Biochemist: An asparagine stands out on this site, a polar side chain in a helix otherwise rich in leucine and isoleucine, near a stretch of strand. The target is YukD from Streptococcus, possibly just one domain of it: MEEEYLNATIRYKDKEIDIRFSKLLSLQKVKMLICLNNLDKALSIIPSNWHLEIQGKLLRIEQHRALKEYPLGDGDVLEVIINE

The starting binder is an antibody Fv: VH: EVQLVESGGGLVQPGGSLRLSCAASGFTFEDYAMHWVRQATGKGLEWVSGIELGDLAIYPDSVKGRFTISRENAKNSLYLQMNSLRAGDTAVYYCARVQRFDKDDYTGMDVWGQGTTVTVSS VL: DIQMTQSPSTLSASVGDRVTITCRASQSVSEYLAWYQQKPGKAPKLLIYKADELYSGVPSRFSGSGSGTEFTLTISSLQPDDFATYYCKQSLNLTTFGQGTKVEIK

Modelled complex:
């Protein structure tokens, strides 16, 4: 079976980047890759304690669960949410 | 003897597709981010796409939805799938290895291929 | 999007001249700036990274300076091998090249 990928927009305030990654990843792993590749600097995310949430859908995505288990599609937006 | 060799360029009509390949040798391919950069005749360099560590791909607005960058680490190969091609996509396409310098992730494209030519014309 | 603007677009110079090329960013790119040299029909070559760090094997007559929004590439004494087009590139937010500066023989 061919590995499935997602083309998503990562948004923080007025900044966005469009990235493509494997749906075998969880949101927490996507965050780790964003930081590993310094894309957090591109989005001007200063706090280190944040997470990703799906926007515009009635879904609760568990941070450590594979994204392939959810009905996500290309063009979905993942919002950066600063933790308190 | 680090080398990058592009292939897959050619003549294609508007709306068509092409898949470019870049064969890497002489280094540990999976340890490096890889980018595509294009240059139309007589014009400047334009970044087209990058695939970062962990196979996270990034795109500018000009190509998102039309181009897909990917890699096969086992084959030391980088790819660019180009769909819905337009006349404005006519260029020489280079693949480039991205070197990270220092822990602060300052980068430079330190190795380039010689390019493959894509012509989009009726 | 961060726009990179180079000046001048074309520069005529003689061997031995000091050459200065400027690159301006539409917003701060900190020190995430590199310089490249390209000759006709050839792929670009990396000269400078981190605004002022000389890449391995690049002659010491090349130097870079600047941070934030304004950057300069200097060739202290132009050599015949240096007639080429030079590009700056920011890598803070995505990747954007300047439009290039062609250095021609006077």
């Amino acid at each position: 079976m061919e590995e499935e990928y997602l083309n998503a927009t990562i948004r923080y305030k007025d900044k966005e980047i469009d990235i493509r990654f494997s749906k075998l990843l969880s949101l927490q792993k996507v965050k780790m890759l964003i930081c590993l590749n310094n894309l957090d600097k591109a989005l001007s995310i200063i706090p280190s304690n944040w997470h990703l949430e799906i926007q515009g859908k009635l879904l609760r995505i568990e941070q450590h669960r594979a994204l392939k288990e959810y009905p996500l599609g290309d063009g979905d937006v993942l919002e950066v949410i600063i933790n308190e | 003897e680090v080398q990058l060799v592009e292939s897959g360029g050619g003549l294609v009509q508007p709306g068509g597709s092409l898949r470019l390949s870049c064969a890497a040798s002489g280094f540990t391919f999976e340890d490096y981010a890889m980018h595509w950069v294009r240059q139309a005749t007589g014009k400047g360099l334009e970044w087209v796409s990058g695939i970062e560590l962990g196979d996270l791909a990034i795109y500018p607005d000009s190509v998102k939805g039309r181009f897909t960058i990917s890699r096969e680490n086992a084959k030391n190969s980088l790819y660019l799938q180009m769909n819905s091609l337009r006349a404005g996509d006519t260029a020489v396409y280079y693949c480039a290895r991205v070197q990270r310098f220092d822990k602060d992730d300052y980068t430079g494209m330190d190795v380039w291929g010689q390019g493959t030519t894509v012509t989009v014309s009726s | 999007d961060i726009q990179m603007t180079q000046s001048p677009s074309t520069l005529s110079a003689s061997v031995g001249d000091r050459v200065t090329i400027t690159c301006r960013a539409s917003q701060s790119v900190s020190e995430y700036l590199a310089w490249y040299q390209q000759k006709p029909g050839k792929a670009p070559k990396l000269l400078i990274y981190k605004a002022d760090e000389l890449y391995s094997g690049v002659p010491s007559r090349f130097s870079g300076s600047g941070s934030g929004t304004e950057f300069t590439l200097t060739i202290s004494s132009l050599q015949p091998d240096d007639f080429a087009t030079y590009y700056c590139k920011q890598s803070l937010n995505l990747t954007t090249f300047g439009q290039g500066t062609k250095v021609e023989i006077k």

Structural biologist: With each chain numbered sequentially, that asparagine is target N37. The site spans target strand residues I17 to F21 and the mostly helical stretch from L33 to A42. Every structure and binding outcome here is computed, and none is measured.

Biochemist: Heavy Y59, in CDR-H2, rests against target R20. Is Y59K bad news for binding?

Structural biologist: Yes, predicted binding suffers badly, and no reliable pose emerges. An aromatic ring makes a good partner for arginine, whereas lysine probably removes that surface and sets two positive charges together.

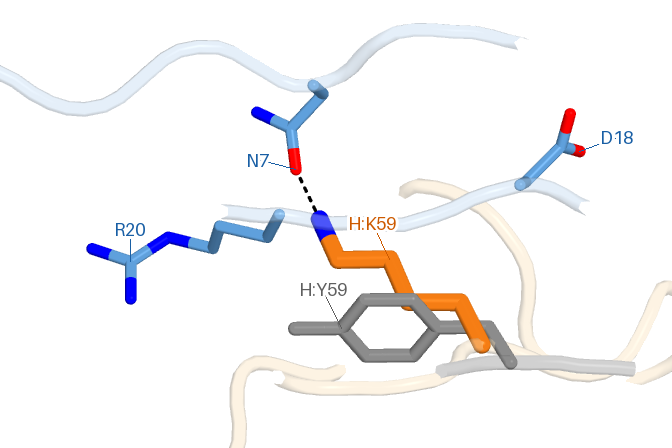
Heavy Y59K near target N7, D18 and R20, with the old side chain gray, the new one orange and target residues blue. In every panel, a dashed line is a polar contact in that particular model; a bond that most other predictions lack is treated as absent in the text.

Biochemist: Heavy L56, in the same loop, nestles among target I19, L33 and L39. Claim: L56R is a better binder. Agree or disagree?

Structural biologist: Disagree; it is predicted to bind far worse, and its placement is uncertain. A charge is probably too costly to bury among those hydrophobic side chains.

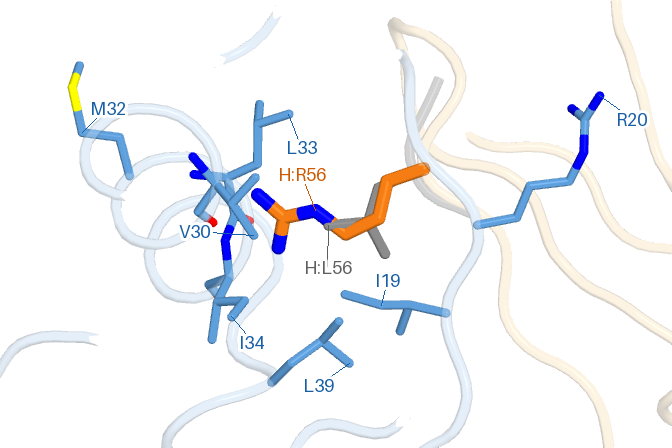
Heavy L56R overlaid on the earlier pose, with target I19, R20, V30, M32, L33, I34 and L39.

Biochemist: Light N93, in CDR-L3, lies against target A42. Does N93D cost us anything?

Structural biologist: Yes, some predicted binding is lost. The aspartate only grazes A42. Its shape is much like asparagine's, so the likely problem is a negative charge that alanine cannot compensate.

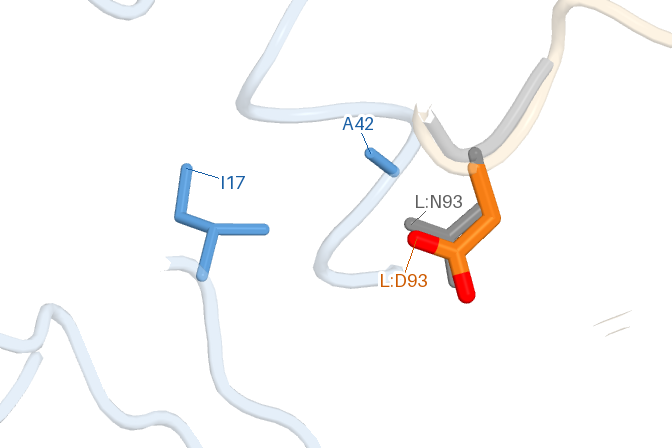
Light N93D beside target I17 and A42.

Biochemist: Back to heavy L56 and its hydrophobic neighbors, target I19, L33 and L39. Tell me plainly whether L56N helps or harms.

Structural biologist: It harms predicted binding severely, leaving no trustworthy pose. Asparagine is neutral and close to leucine in size, which suggests that polarity alone is unwelcome here.

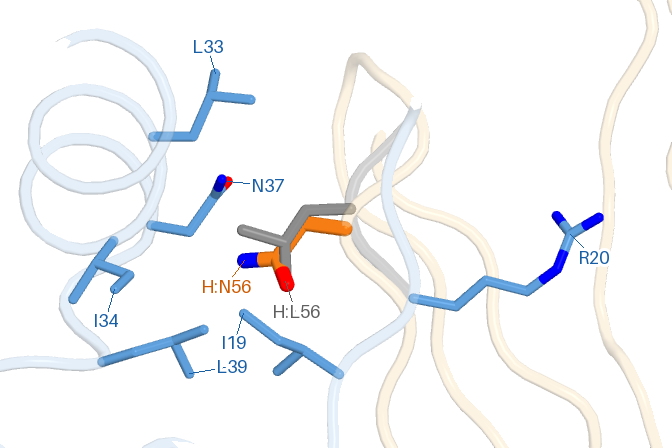
Heavy L56N overlaid on the earlier pose, with target I19, R20, L33, I34, N37 and L39.

Biochemist: Heavy A33, in CDR-H1, makes no consistent contact with the target. Claim: A33S and the starting design bind about equally. True or false?

Structural biologist: False; the variant is predicted to bind better and becomes the working design. The serine just reaches target N37, while light Y32 loses its hydrogen bond to target K41. A small hydroxyl may suit the amide nearby, though so faint a contact hardly explains the gain.

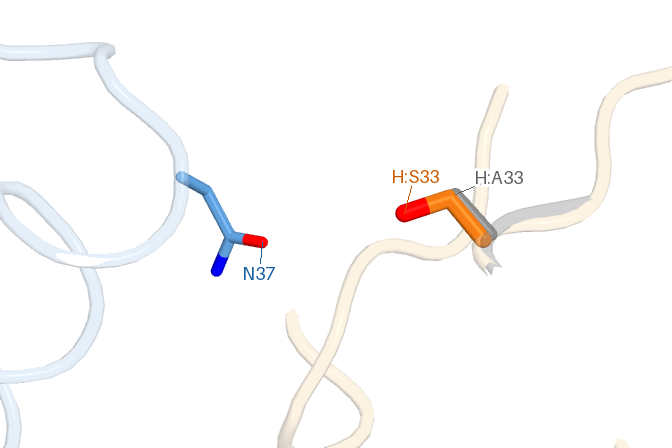
Heavy A33S beside target N37.

Biochemist: Heavy E52, in CDR-H2, leans on target N37. Is E52D bad news?

Structural biologist: Yes, modelled binding drops steeply, and the complex has no dependable arrangement. The charge is unchanged, so I suspect the position needs glutamate's extra methylene to reach N37.

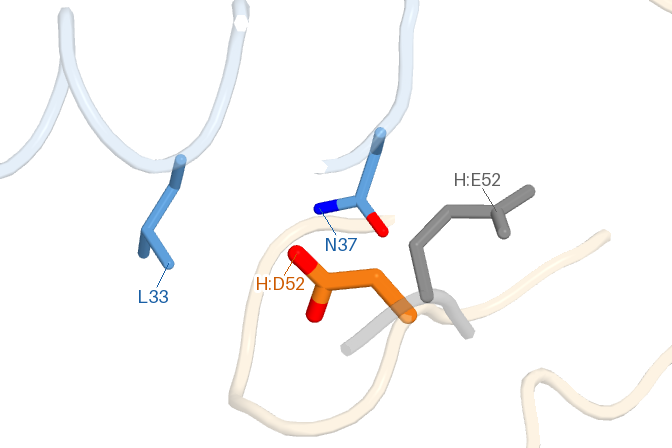
Heavy E52D overlaid on the earlier pose, with target L33 and N37.

Biochemist: Heavy L53, next along the loop, presses on target L36 and hydrogen-bonds to target N37 through its backbone. Claim: L53Q beats the working design. Agree?

Structural biologist: Disagree; it is expected to bind far worse. The pose shifts, and the glutamine finds no lasting contact. CDR-H3 also loses the hydrogen bonds from heavy R100 to target L36 and from heavy D104 to target N38, plus the salt bridge between heavy D105 and target K41. The leucine pair may hold this side of the interface in register.

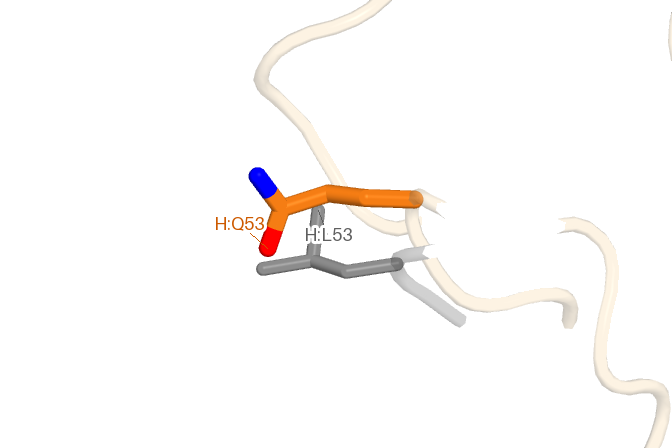
Heavy L53Q, with the earlier binder overlaid on the variant's pose and no target residue near enough to draw.

Biochemist: Take heavy L53 again, against target L36 and N37. Does L53R cost us anything?

Structural biologist: Yes, a great deal of predicted binding, and no convincing pose remains. A long, charged side chain is presumably a poor match for the nonpolar surface of L36.

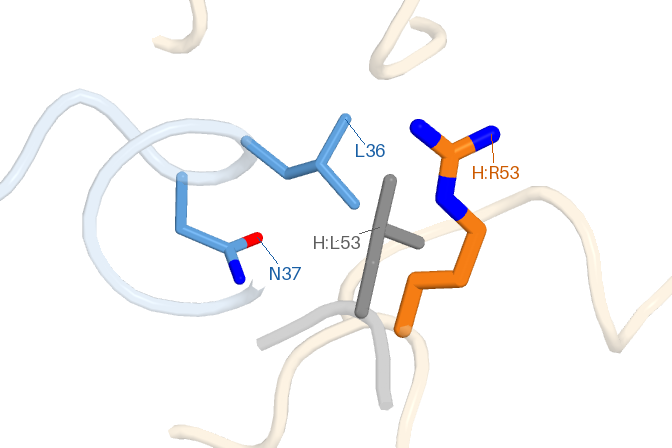
Heavy L53R beside target L36 and N37.

Biochemist: Now heavy L56H, a ring in place of the leucine that meets the target's hydrophobic cluster around I19 and L33. Does it help or harm?

Structural biologist: It does heavy harm in the prediction, with the binder's position left unresolved. Histidine is flat and polar. Together with arginine and asparagine, it suggests that this hollow needs a nonpolar occupant.

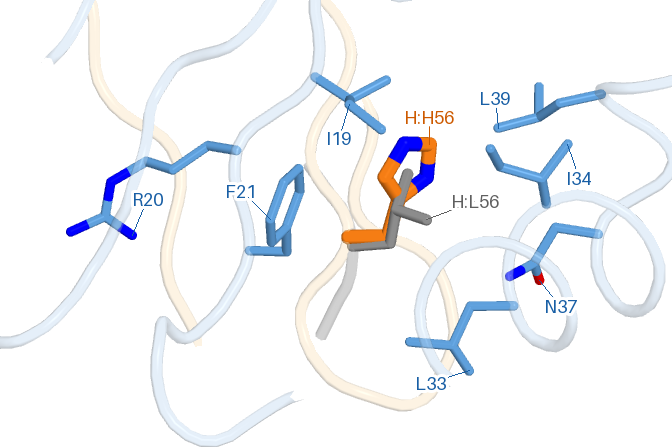
Heavy L56H overlaid on the earlier pose, with target I19, R20, F21, L33, I34, N37 and L39.

Biochemist: Light L94, in CDR-L3, only brushes target I17. Claim: L94D and the working design bind about equally. True or false?

Structural biologist: False; the variant is predicted to bind much worse. The aspartate makes no stable contact, although light Y32 recovers its hydrogen bond to target K41. Even a light touch on isoleucine seems to call for a hydrophobic partner.

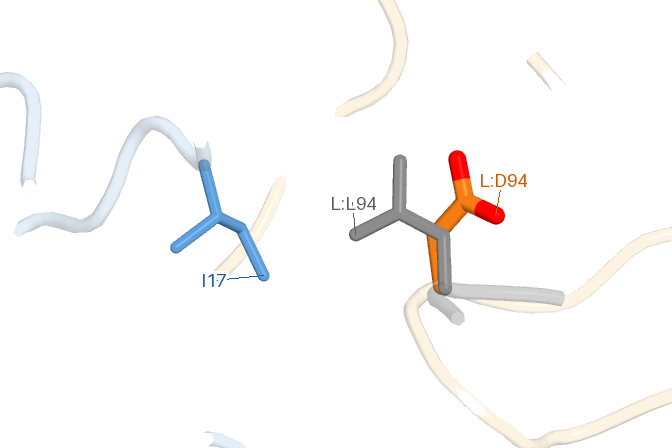
Light L94D beside target I17.

Biochemist: Heavy S33 just reaches target N37. Is S33G bad news?

Structural biologist: Yes, computed binding falls sharply. That contact disappears, and the return of light Y32's bond to target K41 does not compensate. Glycine may leave a gap or loosen the backbone, which would fit serine doing best, alanine next and glycine worst.

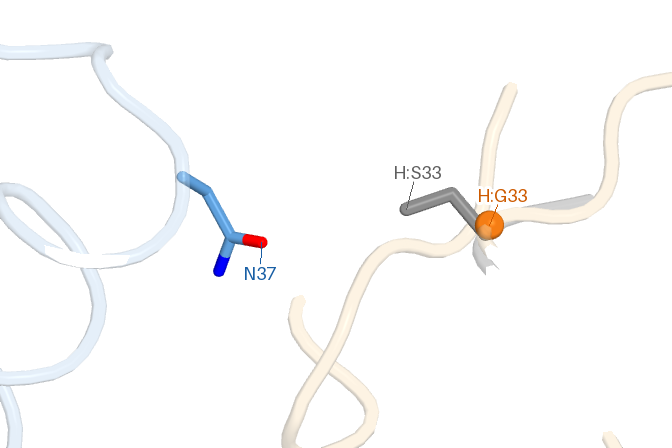
Heavy S33G beside target N37.

Biochemist: Heavy D55, in CDR-H2, skims target R20 and F21. Claim: D55R is the better binder. Agree or disagree?

Structural biologist: Disagree; the prediction is far worse and offers no credible pose. Reversing the charge near R20 could turn attraction into repulsion, and the extra bulk might disturb the loop.

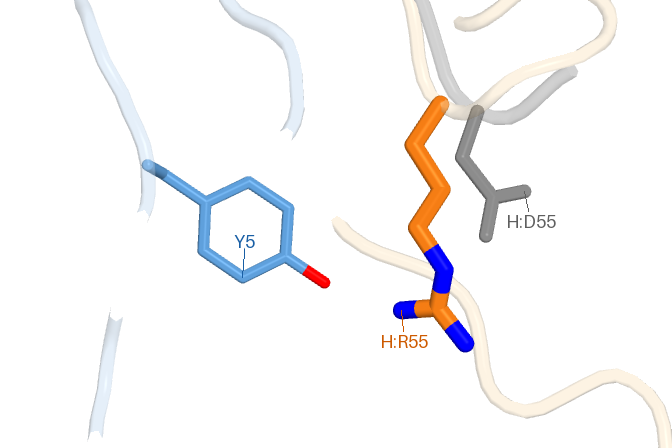
Heavy D55R overlaid on the earlier pose, with target Y5.

Biochemist: Heavy G108, in CDR-H3, has no regular contact with the target. Does G108A cost us anything?

Structural biologist: No, it gains predicted binding and joins A33S in the working design. The alanine stays clear of the target too, and light N93 eases away from target A42. The contacts don't explain the gain; perhaps the methyl group steadies the loop.

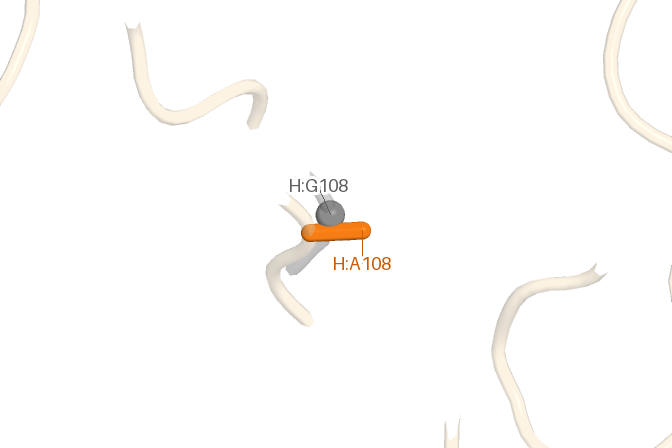
Heavy G108A, with no target residue near enough to draw.

Biochemist: On this new background, heavy E52 still sits against target N37. Tell me plainly whether E52D helps or harms now.

Structural biologist: It again harms predicted binding greatly, with no settled pose. Getting the same result on both backgrounds supports the idea that length matters here.

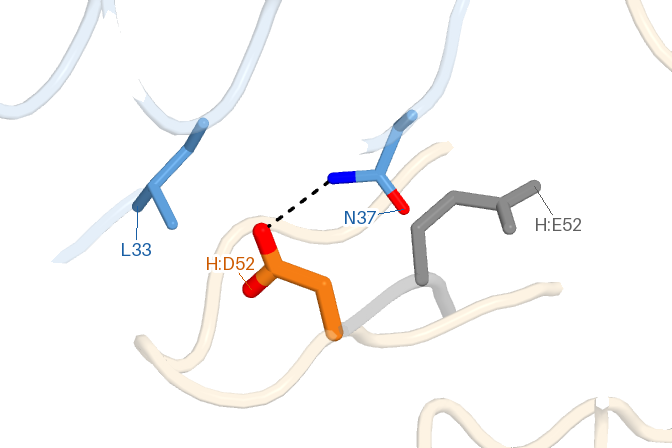
Heavy E52D beside target L33 and N37.

Biochemist: Heavy I58, in CDR-H2, touches target L39 in the working design. Claim: I58L binds about equally. True or false?

Structural biologist: False; it is predicted to bind better, so we carry it forward. The leucine lies against target I17 and I19, and light L94 closes onto I17. Around target D18, heavy Y59 loses a backbone hydrogen bond and heavy K64 packs less closely, but heavy D61 no longer crowds it with a like charge. Moving the side chain's branch point probably improves the fit to the strand, and reduced repulsion may contribute.

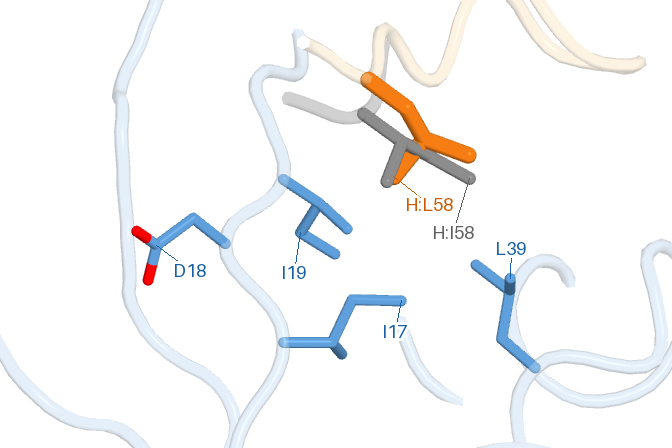
Heavy I58L among target I17, D18, I19 and L39.

Biochemist: Light N93 now only grazes target I17 and A42. Is N93I bad news?

Structural biologist: No, it's neutral news: predicted binding is about the same, and the working design keeps asparagine. The isoleucine just skims A42. Heavy K64 packs against target D18 again, while light Y32 draws back from target K41. This edge position apparently accepts either uncharged side chain more readily than aspartate.

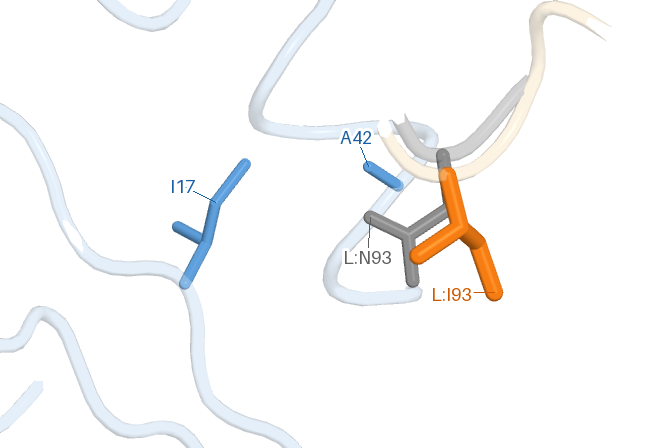
Light N93I beside target I17 and A42.

Biochemist: Heavy A57, in CDR-H2, forms a backbone-to-backbone hydrogen bond with target R20. Claim: A57P binds better than the working design. Agree?

Structural biologist: Disagree; modelled binding is far worse. The binder adopts a different pose, with the proline holding no contact. Proline lacks an amide hydrogen and restricts the backbone, either of which could spoil pairing with the target strand.

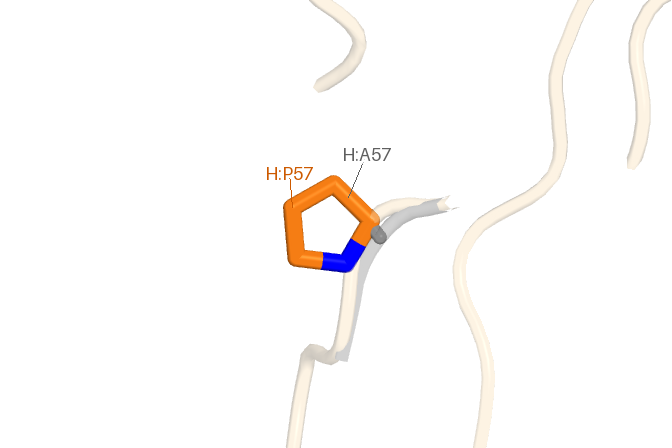
Heavy A57P, with the earlier binder overlaid on the variant's pose and no target residue near enough to draw.

Biochemist: Heavy L53 still meets target L36, with its backbone bonded to target N37. Does L53N cost us anything?

Structural biologist: Yes, predicted binding takes a large loss. Yet the asparagine keeps both contacts and adds another hydrogen bond to N37. Heavy L58 also reaches target L39, while heavy D104 loses its backbone bond to target N38. The contacts alone don't account for so big a drop. As with glutamine and arginine, a polar group probably cannot replace leucine's hydrophobic cover over L36.

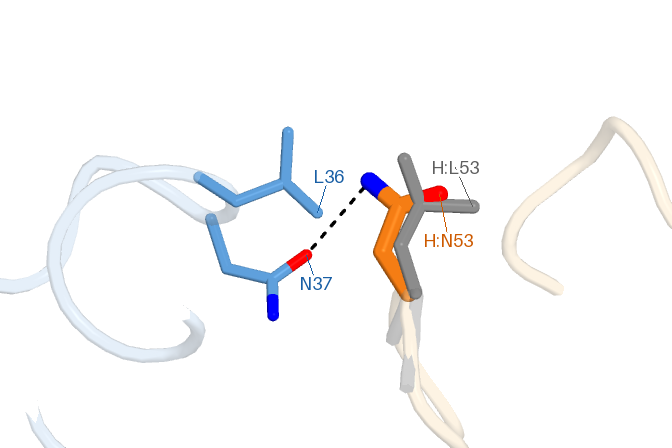
Heavy L53N beside target L36 and N37.

Biochemist: Which design comes out best overall?

Structural biologist: The one with heavy A33S/I58L/G108A. It is predicted to bind far better than the start, and its interface is modelled with confidence. Its sequence is: VH: EVQLVESGGGLVQPGGSLRLSCAASGFTFEDYSMHWVRQATGKGLEWVSGIELGDLALYPDSVKGRFTISRENAKNSLYLQMNSLRAGDTAVYYCARVQRFDKDDYTAMDVWGQGTTVTVSS VL: DIQMTQSPSTLSASVGDRVTITCRASQSVSEYLAWYQQKPGKAPKLLIYKADELYSGVPSRFSGSGSGTEFTLTISSLQPDDFATYYCKQSLNLTTFGQGTKVEIK

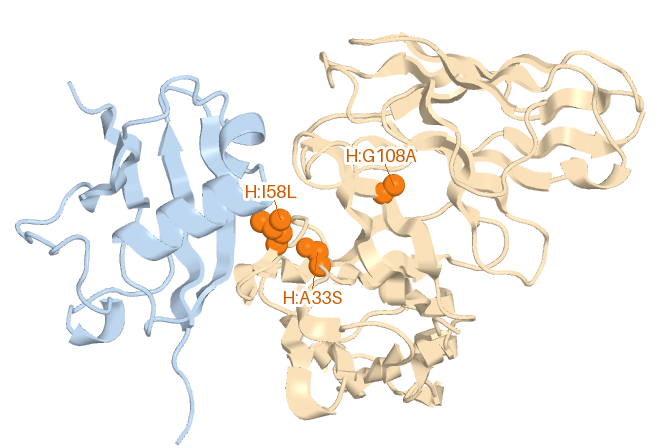
The whole final complex, with the target pale blue, the binder pale orange and the side chains that differ from the start as orange spheres.

Biochemist: So what does this target want from a binder?

Structural biologist: The predictions favor an interface centered on CDR-H2, with leucines covering the target's hydrophobic patches: heavy L53 on L36, heavy L56 on I19, F21 and L33, and heavy L58 on I17 and I19, with light L94 also on I17. Target R20 suits an aromatic ring at heavy 59, a backbone free to hydrogen-bond at heavy 57 and probably an acid at heavy 55. Target N37 favors the full length of heavy E52 and a small serine at heavy 33. Away from the contacts, alanine does better than glycine at heavy 108.

Around that core, heavy K64 pairs with target D18, heavy R100 and D104 bond to target L36 and N38, and light Y32 and L92 rest on target K41, though no replacement probes these directly. Light 93 tolerates asparagine or isoleucine.

The predictions argue against polar or charged side chains at heavy 53 and 56, even one that adds a hydrogen bond. They also disfavor positive charge at heavy 55 and 59, aspartate at heavy 52 or light 93 and 94, glycine at heavy 33 and proline at heavy 57.